Reading a minibinder interface, one mutation at a time

Our target is a DUF2007 domain-containing protein from a Poribacteria bacterium, and the sequence here may be just one domain of it.

Target sequence: MPFCPDCRTTFQEDVLTCHKCHVDLLPDLAPAQVSEYVNWQIVCSVPNEVAGYILRSVLEDEGLQVYLHSHEMSFYGGIKGHPGKSEWGDIFVPADSVRHAQDCIKAYYDSLK

The site is mostly helical. One stretch runs from E49 to E62, just after the loop residue N48, and includes V50, Y53, I54, S57, V58 and D61. Another carries Y108 and S111 and leads to K113 at the end of the chain. The binder is a helical miniprotein of 63 residues.

Starting binder: QPIREEIRRLREELRELYRRIEEFLRRNGGSMSAAQRARLRELIKEFRRILYQLRRARRRAAQ

Co-folded model of the target and the binder:
């Protein structure tokens, strides 16, 4: 069942947005992935699939738990993509990793200049 | 300056590899097979390896 990363409320499978927090819901994870115990927070958006895959890999190498969500999901969002989002996707990390993730993301983009 | 040349070389390699990953995704966008996913993971691992070499070189140059 999808859940809100802000308030941790679970919703029915066809719900896409938390009515309280106005954020996109995250997919439910298998018990082996233990998603119920993680307070996911958005740390950045990525402009395309390449940026998303690479940045997730960089953050995971730093020891961070990372979730990459694409707004370009034809299964959920239709052919034209998700309304109100201009970026390809978002990167989430556990709340206690936000500062670490932000530092890593800054260092990554600084390395590319 | 050897360290400055190393930094420039690593940046060029990183940029080239980024383009190769971008082209791979463009050619195989949509649904990817398990073999294509494995190939993508290999490309990303190489990108990370070069990125960390670049970070290390920049730290040495700053000292």

No binding experiments lie behind what follows; both the structures and the outcomes are computed. Each candidate carries one mutation and is compared with the parent sequence, meaning the best design so far. Initially that is the starting binder, which cannot be placed on the target with confidence.

We begin with F47M, in the binder's second helix, and predicted binding is reduced. A flexible methionine replaces the aromatic ring, but neither version has a reliable pose, so we have no contacts to explain the difference.

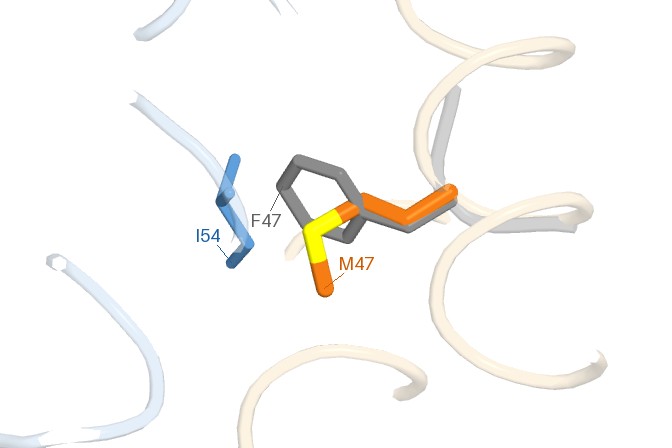
Binder mutation F47M near target I54, with the two designs superimposed; in the close-ups, the old side chain is gray, the new one orange and the target's residues blue. These views use one predicted model apiece and draw its polar contacts as dashes; a bond that most other predictions lack is treated as absent in the text.

With F47V at the same position, computed binding goes down. The placement is again uncertain. Methionine and valine are both hydrophobic, so we might infer that the size or shape of the ring matters too. The starting binder remains the parent sequence.

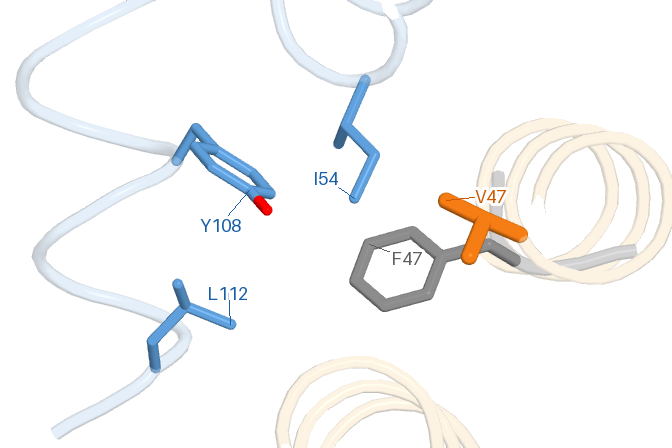
Binder mutation F47V, with target I54, Y108 and L112.

Next comes R11K, in the first helix, and the modelled interface improves dramatically. The binder now has a credible pose, in which K11 hydrogen bonds to the backbone of target K113. Lysine keeps the positive charge but trades arginine's broad, flat tip for a compact amine, which may fit better at the target's chain end. One hydrogen bond hardly explains so large a change, however. R11K is carried forward.

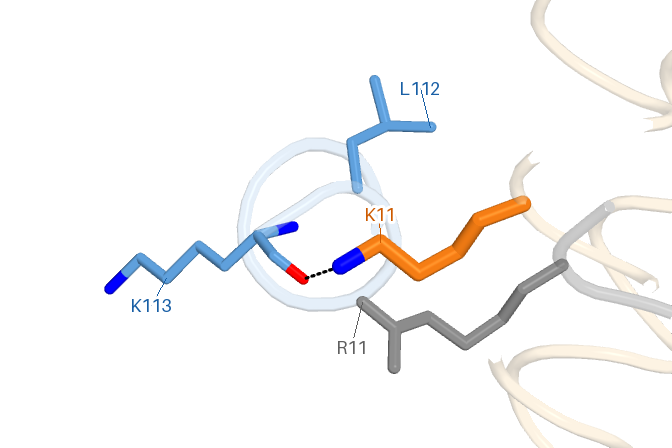
Binder mutation R11K, with target L112 and K113.

Y52F, in the second helix, has a strongly negative predicted effect. In the parent sequence, Y52 hydrogen bonds to target D61. Phenylalanine keeps the ring and removes only the hydroxyl, yet the pose becomes unreliable. That points to the hydroxyl, a natural donor for an aspartate, as an important anchor.

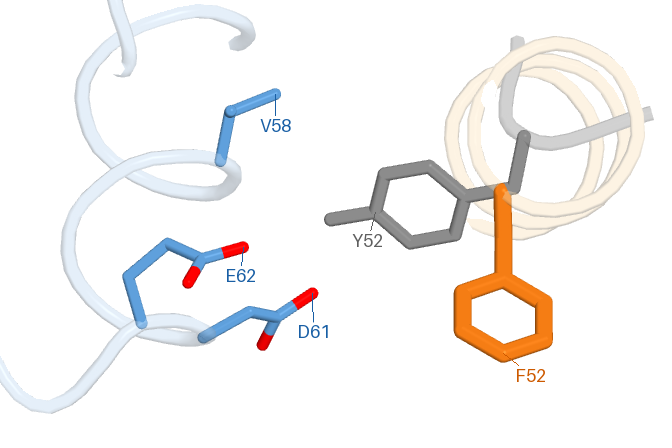
Binder mutation Y52F, with target V58, D61 and E62.

When we try Y52M, predicted binding is sharply reduced. Methionine cannot supply the hydrogen bond to target D61 either, and no dependable pose emerges. Both results suggest that hydrophobic bulk alone is insufficient here, and Y52 stays.

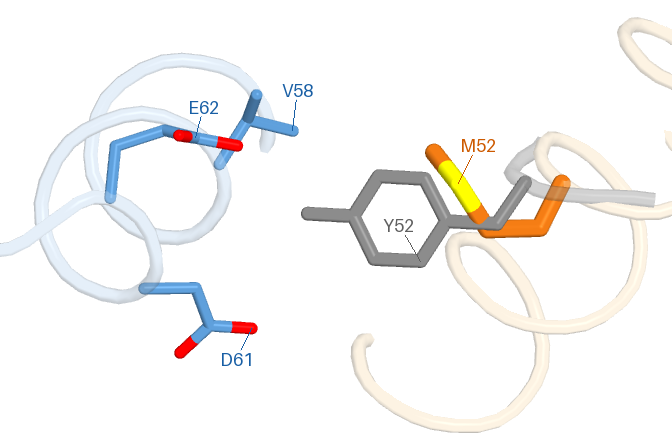
Binder mutation Y52M, with target V58, D61 and E62.

The candidate with L40I, early in the second helix, sees computed binding go down. L40 rests against target Y53, whereas isoleucine makes no consistent contact with the target. The two side chains have the same atoms, but isoleucine branches closer to the backbone, and that shape probably fails to meet the ring.

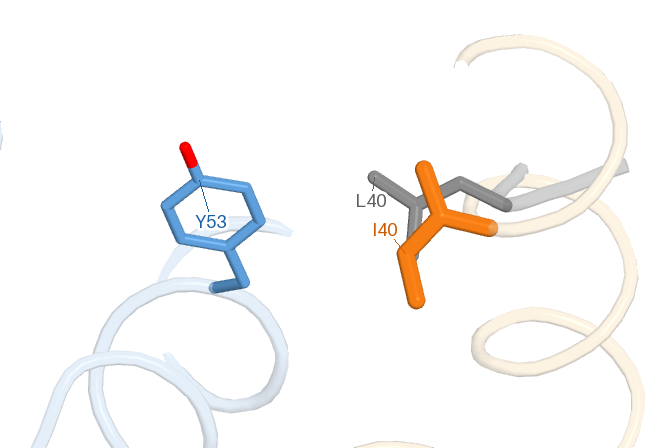
Binder mutation L40I, with target Y53.

One turn along, we make I44H, and the modelled interface deteriorates badly. I44 lies against target Y53 and I54; with histidine, the binder has no well-defined placement. A polar ring is presumably a poor partner for this hydrophobic patch. We keep neither this mutation nor L40I.

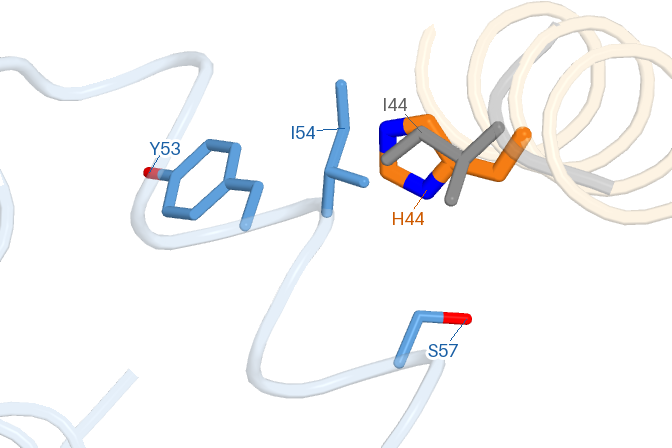
Binder mutation I44H, with target Y53, I54 and S57 and the two designs superimposed.

Now consider G30K, in the loop between the binder's helices. Predicted binding is improved. The glycine has no lasting contact with the target, and the lysine only grazes target H22. Farther away, binder R55 gains a salt bridge with target E62. Added positive charge may suit this acidic target, or the loop may settle differently, but the local contact explains little. This candidate becomes the parent sequence.

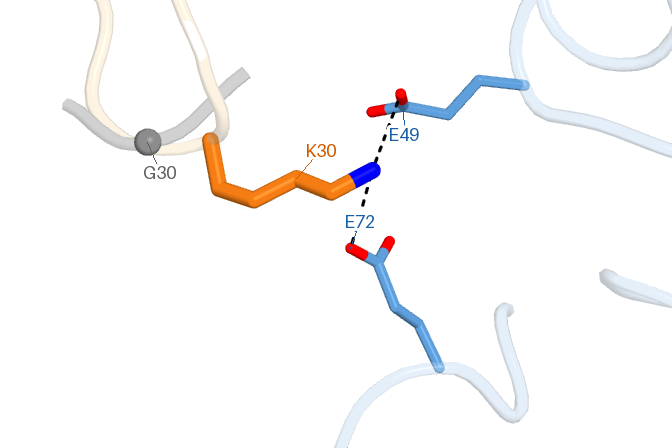
Binder mutation G30K, with target E49 and E72 and the two designs superimposed.

At that same loop position, K30R sends computed binding steeply down. The light touch on target H22 gives way to equally faint contacts with target E49 and M73, while binder R55 gains a hydrogen bond to target S111. These changes do not account for the drop. Since arginine is also positive, charge alone cannot be what favors lysine. K30 remains.

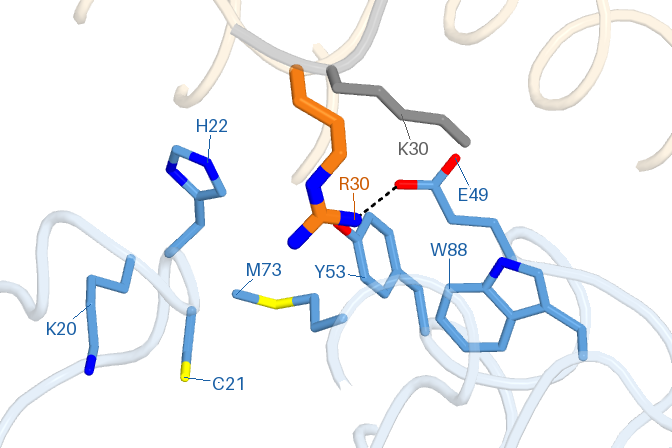
Binder mutation K30R, with target residues including H22, E49, Y53 and M73.

For R37Q, near the start of the second helix, the predicted effect is negative. Neither side chain holds a steady contact with the target. At a distance, binder R55 loses its salt bridge with target E62 and gains a hydrogen bond to target S111. That exchange, or the lost positive charge, could be responsible, but any effect appears indirect. We retain R37.

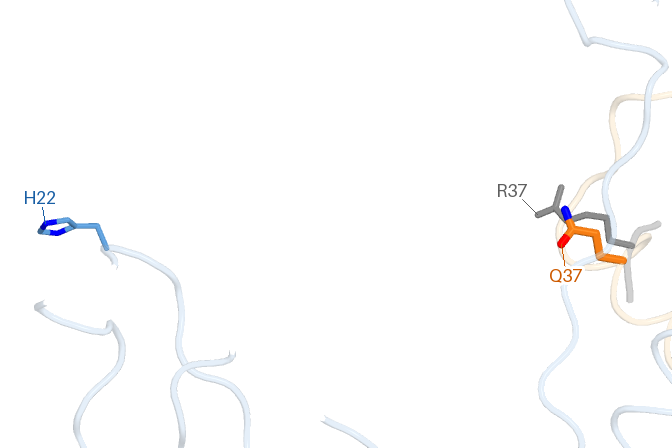
Binder mutation R37Q, with target H22.

With R48M, in the middle of that helix, the modelled interface deteriorates. R48 lies across target S57, V58 and D61 and hydrogen bonds to S57. Methionine preserves the packing but loses the hydrogen bond. Binder I44 also loses contact with target I54, and the salt bridge from binder R55 to target E62 disappears. Arginine's polar tip seems to help hold the whole helix in position, and R48 stays.

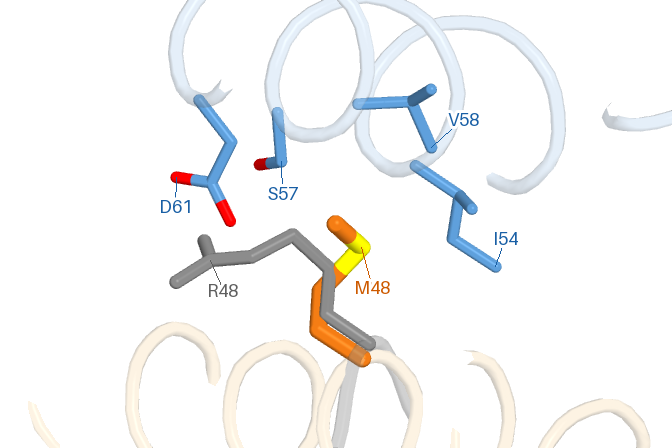
Binder mutation R48M, with target I54, S57, V58 and D61.

Back in the first helix, Y18I greatly reduces predicted binding. Y18 does two jobs, hydrogen bonding to target N48 and nestling against target V50 and I54. Isoleucine offers neither the ring's reach nor a hydroxyl, and the model no longer settles on a trustworthy pose.

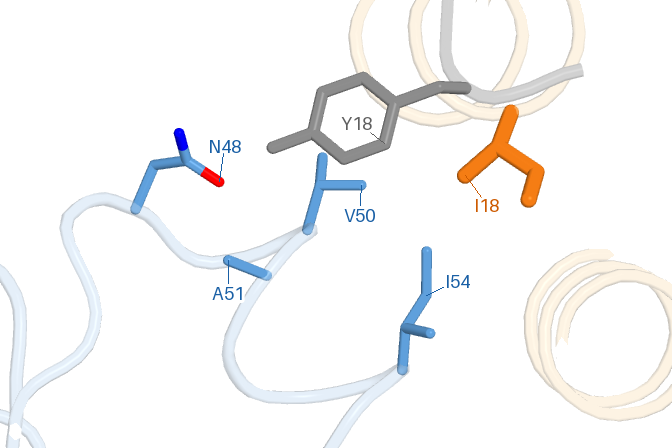
Binder mutation Y18I, with target N48, V50, A51 and I54 and the two designs superimposed.

Under Y18G, computed binding falls a long way, and the placement is again unreliable. Glycine removes the side chain that meets target N48, V50 and I54, and it tends to destabilize helices as well. Both replacements give up the ring and the hydroxyl together, so we cannot say which matters more. We keep the tyrosine.

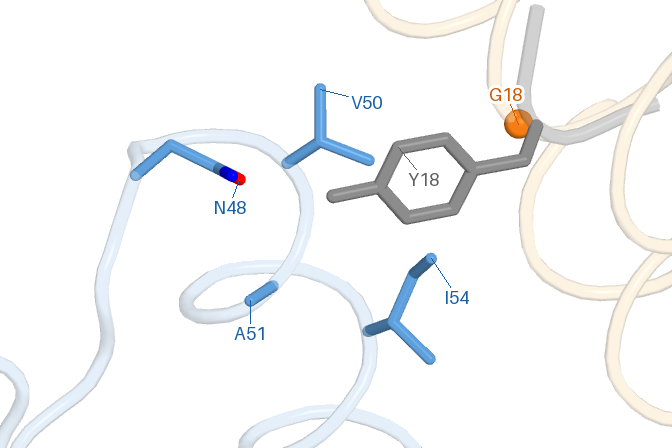
Binder mutation Y18G, with target N48, V50, A51 and I54.

Returning to the second helix with L40Y, we find a strongly negative predicted effect. Where leucine sits against target Y53, tyrosine leaves the binder without a convincing pose. The larger ring may crowd the contact. Taken with L40I, this suggests a space particular about both size and shape, and L40 stays.

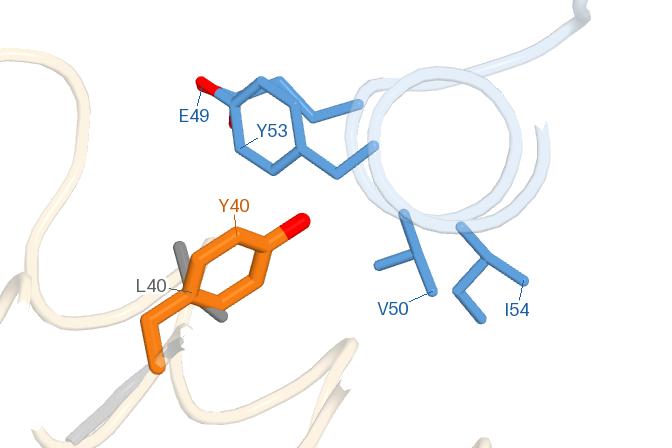
Binder mutation L40Y, with target E49, V50, Y53 and I54 and the two designs superimposed.

We turn to I44L, and the modelled interface improves. Leucine maintains the packing against target Y53 and I54 and extends it to S57. Unlike histidine, it keeps the position nonpolar, and its branch, farther from the backbone than isoleucine's, probably covers the surface better. Leucine is also generally more comfortable in a helix. I44L joins the parent sequence.

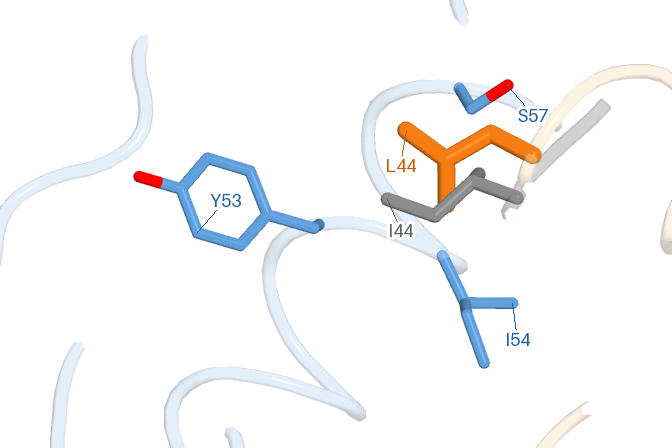
Binder mutation I44L, with target Y53, I54 and S57.

With F47E, predicted binding is severely reduced. In the parent sequence, F47 presses against target I54; with glutamate, the pose is uncertain. Burying a charge beside a hydrophobic residue is likely to be costly, especially a negative charge facing an acidic target. All three replacements tried here are consistent with a need for a large nonpolar ring, and F47 is retained.

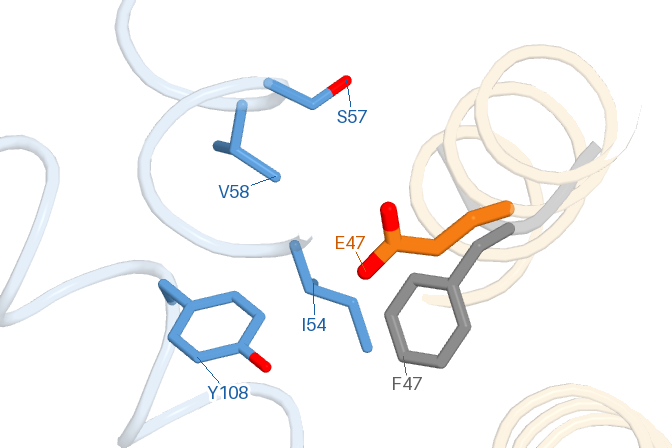
Binder mutation F47E, with target I54, S57, V58 and Y108 and the two designs superimposed.

The best design overall therefore carries R11K, G30K and I44L. Its predicted binding is far better than that of the starting binder, and its interface is modelled with confidence.

Final binder: QPIREEIRRLKEELRELYRRIEEFLRRNGKSMSAAQRARLRELLKEFRRILYQLRRARRRAAQ

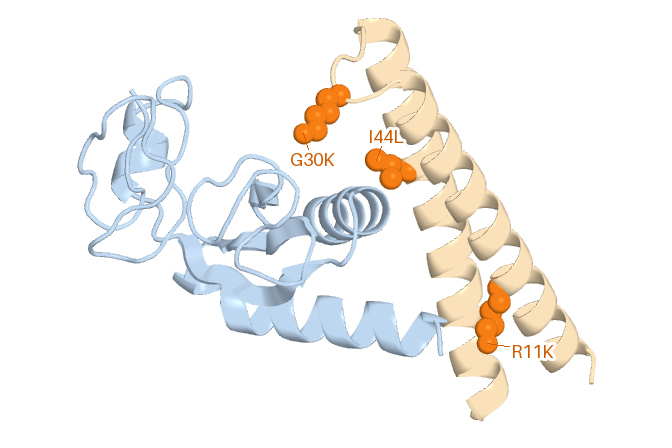
The whole final complex, with the target in pale blue, the binder in pale orange and the side chains that differ from the start as orange spheres.

So what does this target want? The predictions favor a close-fitting hydrophobic center over target V50, Y53 and I54. On the binder, that means tyrosine at 18, which also bonds to target N48, leucines at 40 and 44, and phenylalanine at 47. Binder I21, E22 and L25 add packing to this region and L51 meets target Y108, although those positions are untested.

Beside that center, the predictions favor hydrogen bond donors and positive charges. Binder R48 bonds to target S57 and forms a salt bridge with target D61, which also accepts a hydrogen bond from binder Y52. Binder R55 engages target E62 and S111, and binder R58 reaches the backbone of target S111 and K113, though neither arginine is mutated here. Lysine is preferred over arginine at binder position 11, by the target's chain end. Lysine at 30 and arginine at 37 are also favored, for less clear reasons.

The predictions argue against putting histidine or glutamate into the hydrophobic center, shrinking the aromatics at 18 and 47, changing the shape of L40, or stripping the polar tips from R48 and Y52. They also caution against treating similar residues as interchangeable: here, swapping lysine with arginine or leucine with isoleucine shifts computed binding in either direction, depending on the position.